The target is an ANTAR domain-containing protein from Mycobacterium.

Target sequence: MRAVAAVVDSRAAIEQAKGVLMLVYGLTAERAFDVLVWRSQETNIKVRELAQRLLAELSAVDIPGPARETVDYLLLTLDERVT

Starting nanobody, numbered sequentially along the chain: QVQLVETGGGLVQAGGSLRLSCAASGRFLDLFSIAWFRQAPGTEREFVALINFQDRIYYADSVKGRFVISRDNDKNMAYLQMNSLKSEDTAIYYCGAALLWIGSVSYLRDRIQYWGQGTQVTVSS

The predicted pose of the binder on its target:
């Protein structure tokens, strides 16, 4: 149903934004959410909307080559990793 | 919603030492980078020291080796130990806070979101 799908989409954006913050700043998921809450309180913009805006802007962010290569390597070797 | 209060300023003779404290209150304080800036009359606030939210430490060249920044997250305090003070260290010292700062210190002043009221340090020759 549309209302349920909209809630799921909004929740997905928050989880995706948290993942980005976790990667960039080395935060736990809980601390990444705290960052979004802080920005929400400072701006009076809902957390879900901030997450959506962040994700929309990320397509323009250029990732340095060494970081890309690291992710490529990790992704392609997940089946080989020990513990 | 973050408040910062500096203490520990005063009058000191050249070659002496002072320790400045910055008491922070508010939410999410461990996610903030804390910096010290100083301002002499007729000048812009200049960077002195930074301890970022990951405990990485940076100093201005003019104070390196003489000043030591630290923080105590349990007490929400940051400190600036100032040794071998010179007359040119005379200024109002401000602590400032920026969320998650990992960028260059060159742009830090414009990204400080909260400032304290400042504490005067005067070094007599």
């Amino acid at each position: 149903m549309r209302a349920v799908a909209a809630v799921v989409d909004s929740r997905a954006a928050i989880e995706q934004a948290k993942g980005v913050l976790m990667l960039v700043y080395g935060l736990t998921a809980e601390r990444a959410f705290d960052v979004l809450v802080w920005r929400s309180q400072e701006t009076n913009i809902k957390v879900r909307e901030l997450a959506q805006r962040l994700l929309a802007e990320l397509s323009a962010v250029d990732i340095p080559g060494p970081a890309r290569e690291t992710v490529d390597y990790l992704l392609l070797t997940l089946d080989e990793r020990v513990t | 919603q973050v408040q910062l209060v500096e203490t520990g300023g005063g009058l000191v003779q050249a070659g002496g030492s002072l320790r400045l404290s910055c008491a922070a209150s508010g939410r999410f304080l461990d996610l903030f980078s804390i910096a010290w800036f100083r301002q002499a009359p007729g000048t812009e606030r200049e960077f002195v020291a930074l301890i970022n939210f990951q405990d990485r430490i940076y100093y201005a060249d003019s104070v390196k080796g003489r000043f030591v920044i630290s923080r105590d997250n349990d007490k929400n305090m940051a400190y600036l130990q100032m040794n071998s003070l010179k007359s040119e260290d005379t200024a109002i010292y401000y602590c400032g806070a920026a969320l998650l700062w990992i960028g260059s210190v060159s742009y830090l002043r414009d990204r400080i979101q909260y400032w304290g009221q400042g504490t005067q340090v005067t070094v007599s020759s």

All structures and binding effects described here were computed, not measured.

The first mutant carried Leu31→Tyr in the binder's CDR1, where leucine rested against the target's Arg31. In this variant, predicted recognition of the target was poorer, and the starting design remained the parent. No reliable binding pose emerged. A bulky phenol ring may have fitted badly where leucine had lain along the arginine's hydrocarbon stem.

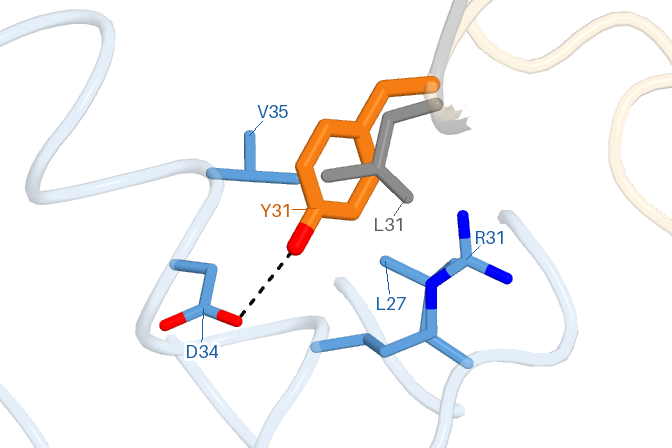
Leu31→Tyr near the target's Leu27, Arg31, Asp34 and Val35, with the old side chain gray, the new one orange and target residues blue. Each close-up shows one of several predicted models, with close polar atoms joined by dashes; the text counts only contacts that most of the models share.

Tyr114→Phe altered a CDR3 residue that packed against the target's Trp38 and hydrogen-bonded to its Glu42. Introducing it gave an improvement in predicted binding, and this mutant became the parent. Phenylalanine kept the Trp38 contact and gave up the hydrogen bond. The ring was evidently the useful part, perhaps because an exposed hydrogen bond must compete with water.

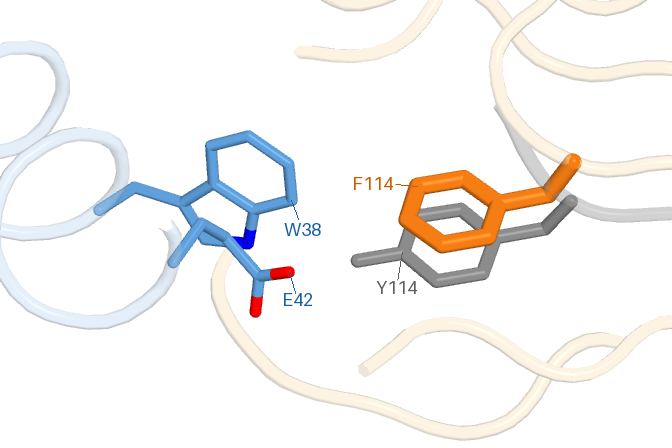
Tyr114→Phe beside the target's Trp38 and Glu42.

Phe28→Met + Phe53→Tyr + Leu100→Ile touched all three binding loops. On the target, Phe28 had contacted Asp34 and Trp38, Phe53 had met Tyr25, and Leu100 had covered Tyr25, Leu27 and Val35. For this mutant, the computed affinity declined, so the parent stayed. Its pose was uncertain. Each swap was chemically mild, but their effects could not be separated.

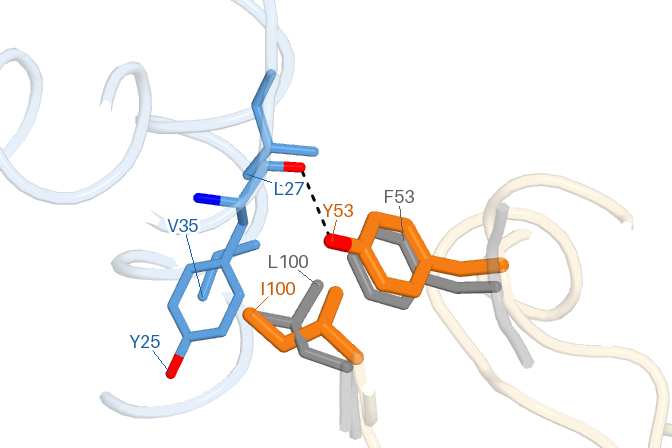
Leu100→Ile and Phe53→Tyr with the target's Tyr25, Leu27 and Val35.

Next came Phe28→Ile alone, replacing the CDR1 ring that lay against the target's Asp34 and Trp38. It hurt predicted binding badly and was dropped. The complex could not be placed with confidence. In this parent, a smaller, branched side chain may have been unable to supply the ring's packing.

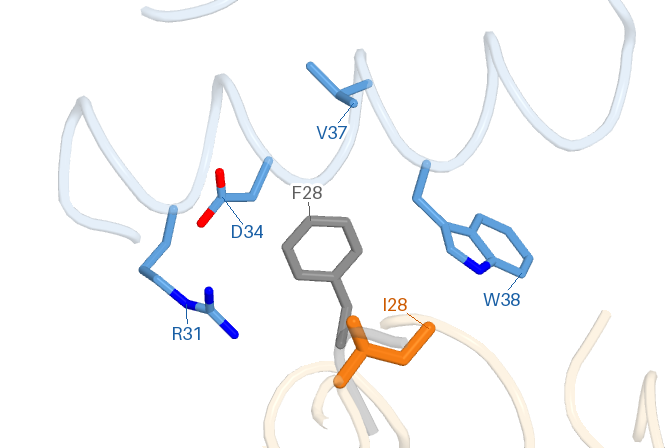
Phe28→Ile near the target's Arg31, Asp34, Val37 and Trp38.

Phe32→Met changed another CDR1 ring in contact with the target's Trp38. The computed verdict was unfavorable, and phenylalanine stayed. Methionine still reached Trp38, so merely touching it was not enough. A flat, rigid ring probably matched the indole better than a flexible chain did.

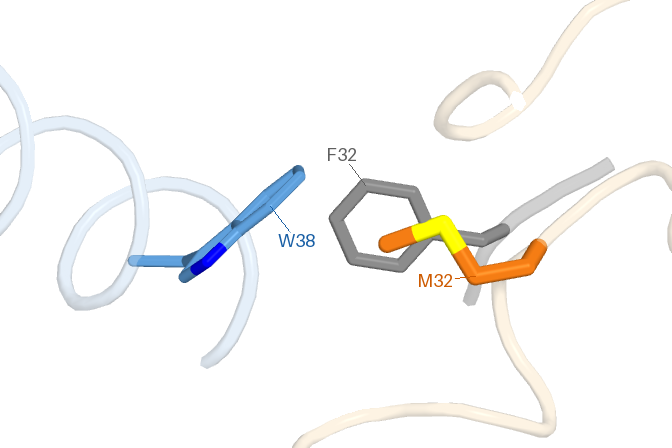
Phe32→Met beside the target's Trp38.

Leu31→Gln returned to the binder leucine that leaned on the target's Arg31. With glutamine in the binder, predicted affinity fell sharply, and the swap was discarded. No dependable pose was found. Tyrosine and glutamine both brought polar groups here, which suggested that the site preferred a modestly sized, wholly nonpolar side chain.

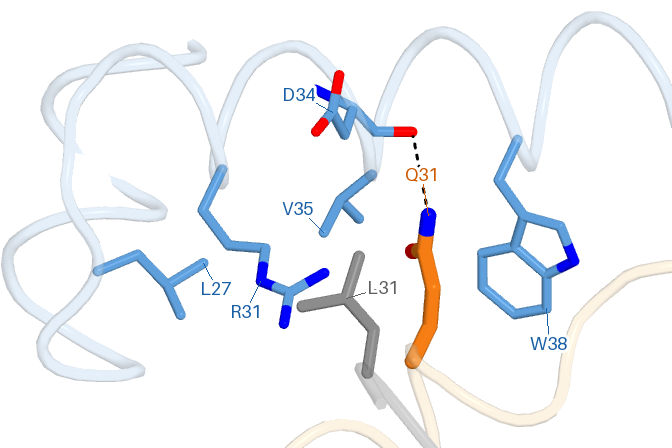
Leu31→Gln among the target's Leu27, Arg31, Asp34, Val35 and Trp38.

Arg27→Gln + Asp30→Pro + Ile102→Val replaced three contacting residues. In the parent, Arg27 hydrogen-bonded to the target's Gln41, Asp30 formed a salt bridge with its Arg31, and Ile102 touched its Val24 and Tyr25. Modelled recognition was far poorer, and none of the swaps was kept. The binding mode became unclear. Proline removed a charge and restricted the backbone, making it a plausible culprit, though it was not tested alone.

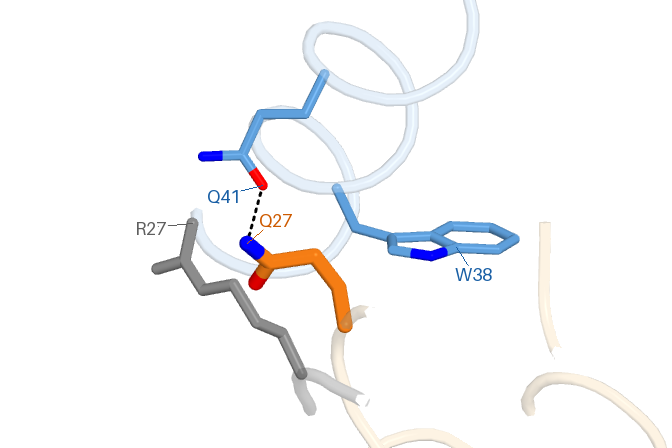
Arg27→Gln with the target's Trp38 and Gln41.

Arg27→Lys kept the positive charge on the residue that hydrogen-bonded to the target's Gln41. Introducing it produced no real shift in predicted binding, and the parent was retained. Lysine only grazed the target's Trp38 and Gln41, while the binder's Leu31 picked up a contact with the target's Asp34. The arginine's hydrogen bond seemed dispensable, although that new contact may have offset its loss.

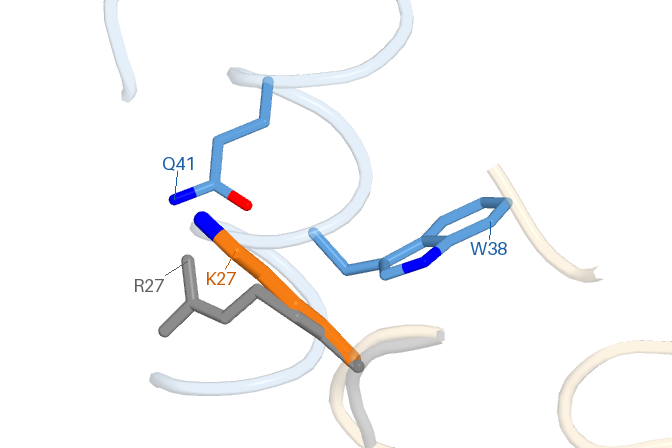
Arg27→Lys beside the target's Trp38 and Gln41.

Phe32→Leu put a branched aliphatic group in place of a ring lying on the target's Trp38. For this mutant, expected affinity declined, so the swap was set aside. Its pose was unresolved. Leucine and methionine were both hydrophobic and both fell short, strengthening the inference that phenylalanine's shape mattered.

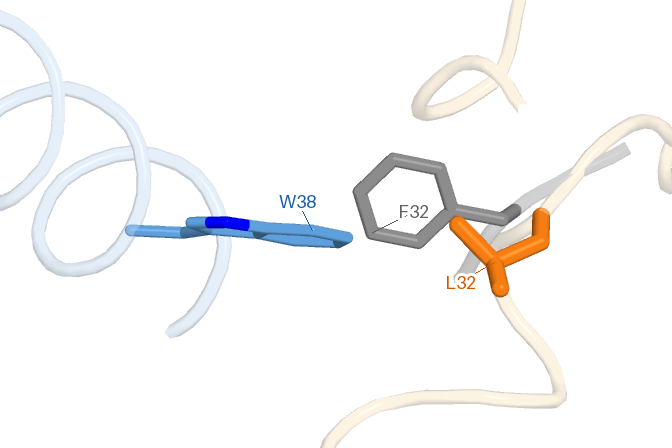
Phe32→Leu next to the target's Trp38.

Now consider Leu29→Ile + Trp101→Phe, in CDR1 and CDR3, where neither original residue touched the target consistently. The pair helped predicted binding and gave the new parent. Neither replacement made a steady contact either, so the contacts did not explain the gain. Both sat next to interface residues in the sequence, and one or both may have adjusted how the loops presented those neighbors.

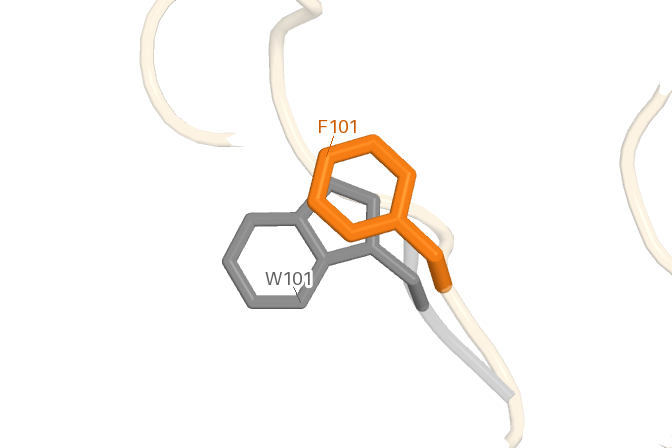
Trp101→Phe, with no target residue close enough to be drawn.

Phe28→Ile was then evaluated on this updated parent, where the ring still lay against the target's Asp34 and Trp38. The computed call was favorable, and the swap was carried forward. Isoleucine held both contacts. The same swap had been strongly unfavorable before, and the two parents differed only at positions 29 and 101. Those changes may have let the smaller side chain seat properly, a reminder that a swap's effect can depend on its surroundings.

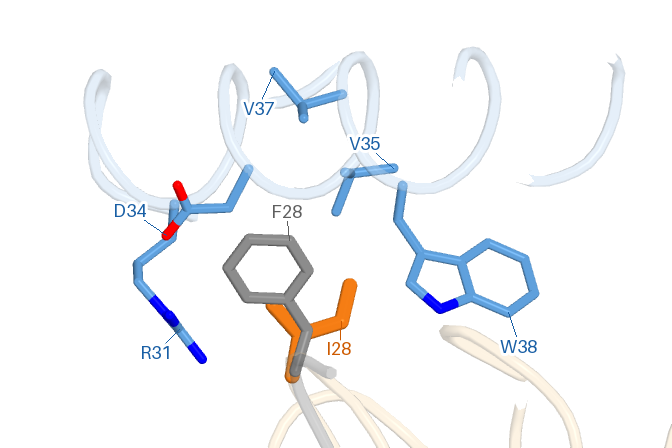
Phe28→Ile among the target's Arg31, Asp34, Val35, Val37 and Trp38.

Asp30→Arg + Phe32→Trp + Leu99→Trp enlarged three side chains. On the target, Asp30 had paired with Arg31, Phe32 had touched Trp38, and CDR3's Leu99 had packed against Trp38 and Arg39. When these swaps went in, predicted affinity fell steeply, and the parent stood. No trustworthy pose remained. Arginine facing arginine could repel, and two added indoles could crowd the target's tryptophan, but neither explanation was isolated.

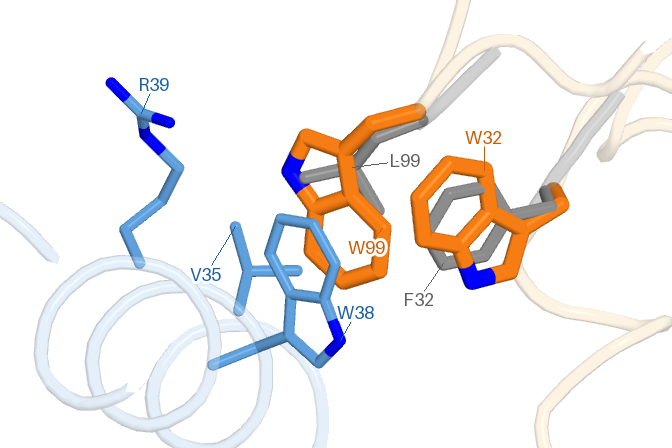
Leu99→Trp and Phe32→Trp laid onto the parent's pose, with the target's Val35, Trp38 and Arg39.

Asp30→Glu lengthened by one carbon the acid that paired with the target's Arg31. In this variant, computed recognition was poorer, and aspartate stayed. The salt bridge survived, and the binder's Ile28 gained a contact with the target's Val35, but the binder's Leu99 lost touch with the target's Arg39. The longer side chain may have preserved the charge pair at the cost of shifting the packing elsewhere.

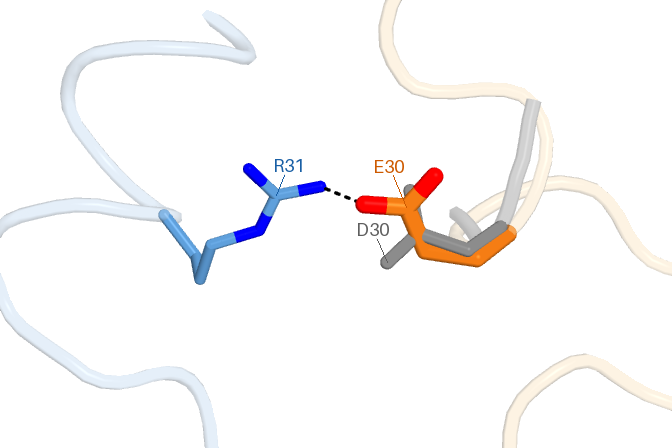
Asp30→Glu with the target's Arg31.

Phe32→Leu + Leu99→Val + Leu100→Asn altered the hydrophobic middle of the interface. Phe32 and Leu99 had shared the target's Trp38, Leu99 also reached its Arg39, and Leu100 covered its Tyr25, Leu27 and Val35. Introducing the set brought a large decline in predicted binding, and it was dropped. The model settled on no clear pose. Phe32→Leu had already been unfavorable alone, while a shorter residue at 99 and an amide facing a nonpolar patch may have added to the cost.

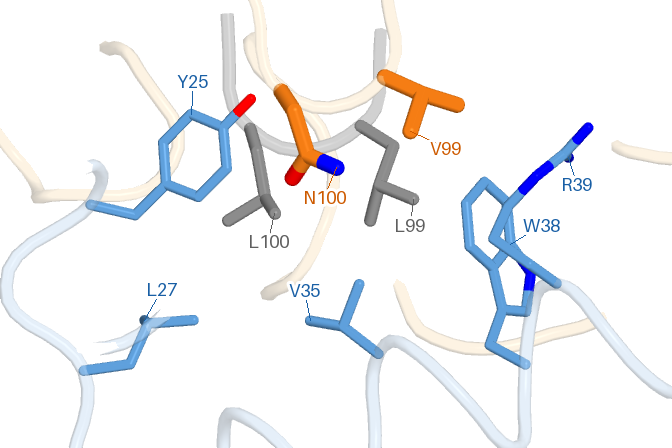
Leu100→Asn and Leu99→Val with the target's Tyr25, Leu27, Val35, Trp38 and Arg39.

Phe53→Ile + Leu99→Arg + Phe114→Tyr changed the CDR2 ring on the target's Tyr25, the leucine on its Trp38 and Arg39, and the CDR3 ring on its Trp38. For this mutant, modelled affinity declined greatly, leaving the parent in place. The pose was again doubtful. Tyrosine at 114 had been the less favored option earlier. Losing a ring at 53 or placing a positive charge near the target's Arg39 could also have contributed.

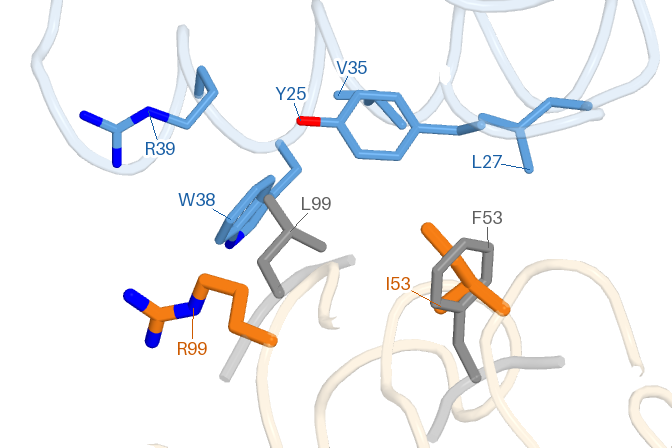
Leu99→Arg and Phe53→Ile with the target's Tyr25, Leu27, Val35, Trp38 and Arg39.

Take Arg27→Ser + Ala98→Arg + Val105→Leu. Arg27 had hydrogen-bonded to the target's Gln41, whereas the two CDR3 residues had no persistent target contact. Together the swaps helped predicted binding, and this mutant became the parent. Serine merely brushed the target's Trp38 and Gln41, and Arg98 and Leu105 formed no lasting contacts. The contacts left the gain unexplained and no single swap could be credited, but the hydrogen bond to Gln41 again looked unnecessary.

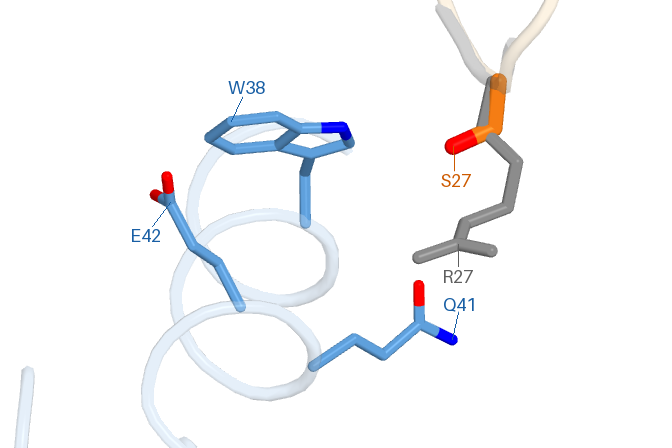
Arg27→Ser near the target's Trp38, Gln41 and Glu42.

Ile28→Met + Phe32→Leu + Leu100→Val exchanged one set of hydrophobic residues for another. On the target, Ile28 had met Asp34 and Trp38, Phe32 had met Trp38, and Leu100 had spanned Tyr25, Leu27 and Val35. The computed verdict was strongly unfavorable, and the set was not kept. No convincing pose was obtained. Besides the known cost of Phe32→Leu, valine may have been too short to span Leu100's patch. Methionine's share was unknown.

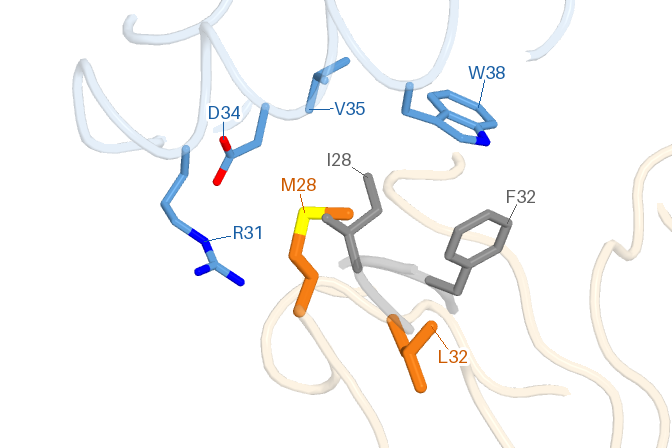
Ile28→Met and Phe32→Leu with the target's Arg31, Asp34, Val35 and Trp38.

Asp30→Thr + Leu100→Phe + Ile102→Leu replaced the acid paired with the target's Arg31, the leucine on its Tyr25, Leu27 and Val35, and the isoleucine on its Tyr25. With these swaps in the binder, predicted affinity fell a long way, and the parent was unchanged. The complex had no well-defined arrangement. Threonine could not form a salt bridge, and the other two swaps may have disturbed the fit around Tyr25, but the blame could not be divided.

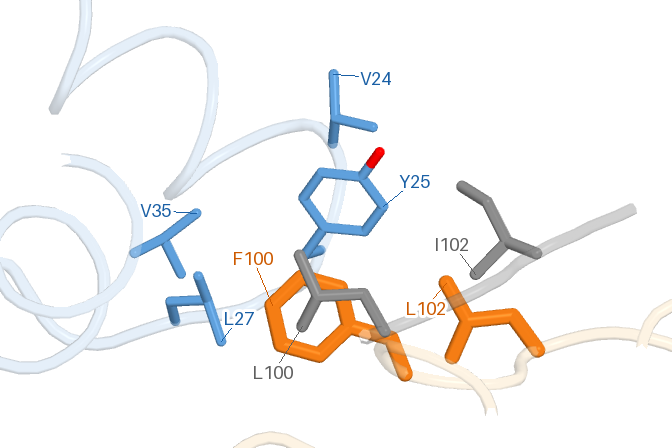
Leu100→Phe and Ile102→Leu with the target's Val24, Tyr25, Leu27 and Val35.

The best design therefore carried Arg27→Ser + Phe28→Ile + Leu29→Ile + Ala98→Arg + Trp101→Phe + Val105→Leu + Tyr114→Phe. It was predicted to bind far better than the starting nanobody, and its interface was modelled with confidence.

Final sequence: QVQLVETGGGLVQAGGSLRLSCAASGSIIDLFSIAWFRQAPGTEREFVALINFQDRIYYADSVKGRFVISRDNDKNMAYLQMNSLKSEDTAIYYCGARLLFIGSLSYLRDRIQFWGQGTQVTVSS

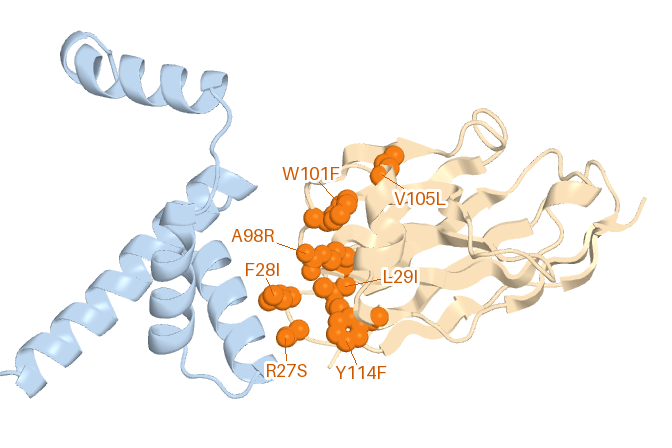
The whole final complex, with the target pale blue, the binder pale orange and side chains that differ from the start shown as orange spheres.

Overall, the predictions favored nonpolar packing around two aromatic residues of the target. Its Trp38 was surrounded by the binder's Ile28, Phe32, Leu99 and Phe114. Phenylalanine was preferred to methionine or leucine at 32 and to tyrosine at 114, while isoleucine at 28 was favored only once positions 29 and 101 had changed. The target's Tyr25 was met by the binder's Phe53, Leu100 and Ile102, with Gln54 hydrogen-bonding to its backbone and Leu100 extending over the target's Leu27 and Val35. Positions 53, 99, 100 and 102 were varied only in combinations, all unfavorable, so keeping them was the cautious reading, and Gln54 was never varied.

At the target's Arg31, the predictions favored a short acid, the binder's Asp30, beside the nonpolar Leu31. They argued against lengthening that acid, putting a polar group at 31, giving up the ring at 32 or changing several core contacts at once. Hydrogen bonds to the target's Gln41 and Glu42 proved expendable in the models, and loop positions with little or no direct contact offered room for predicted gains.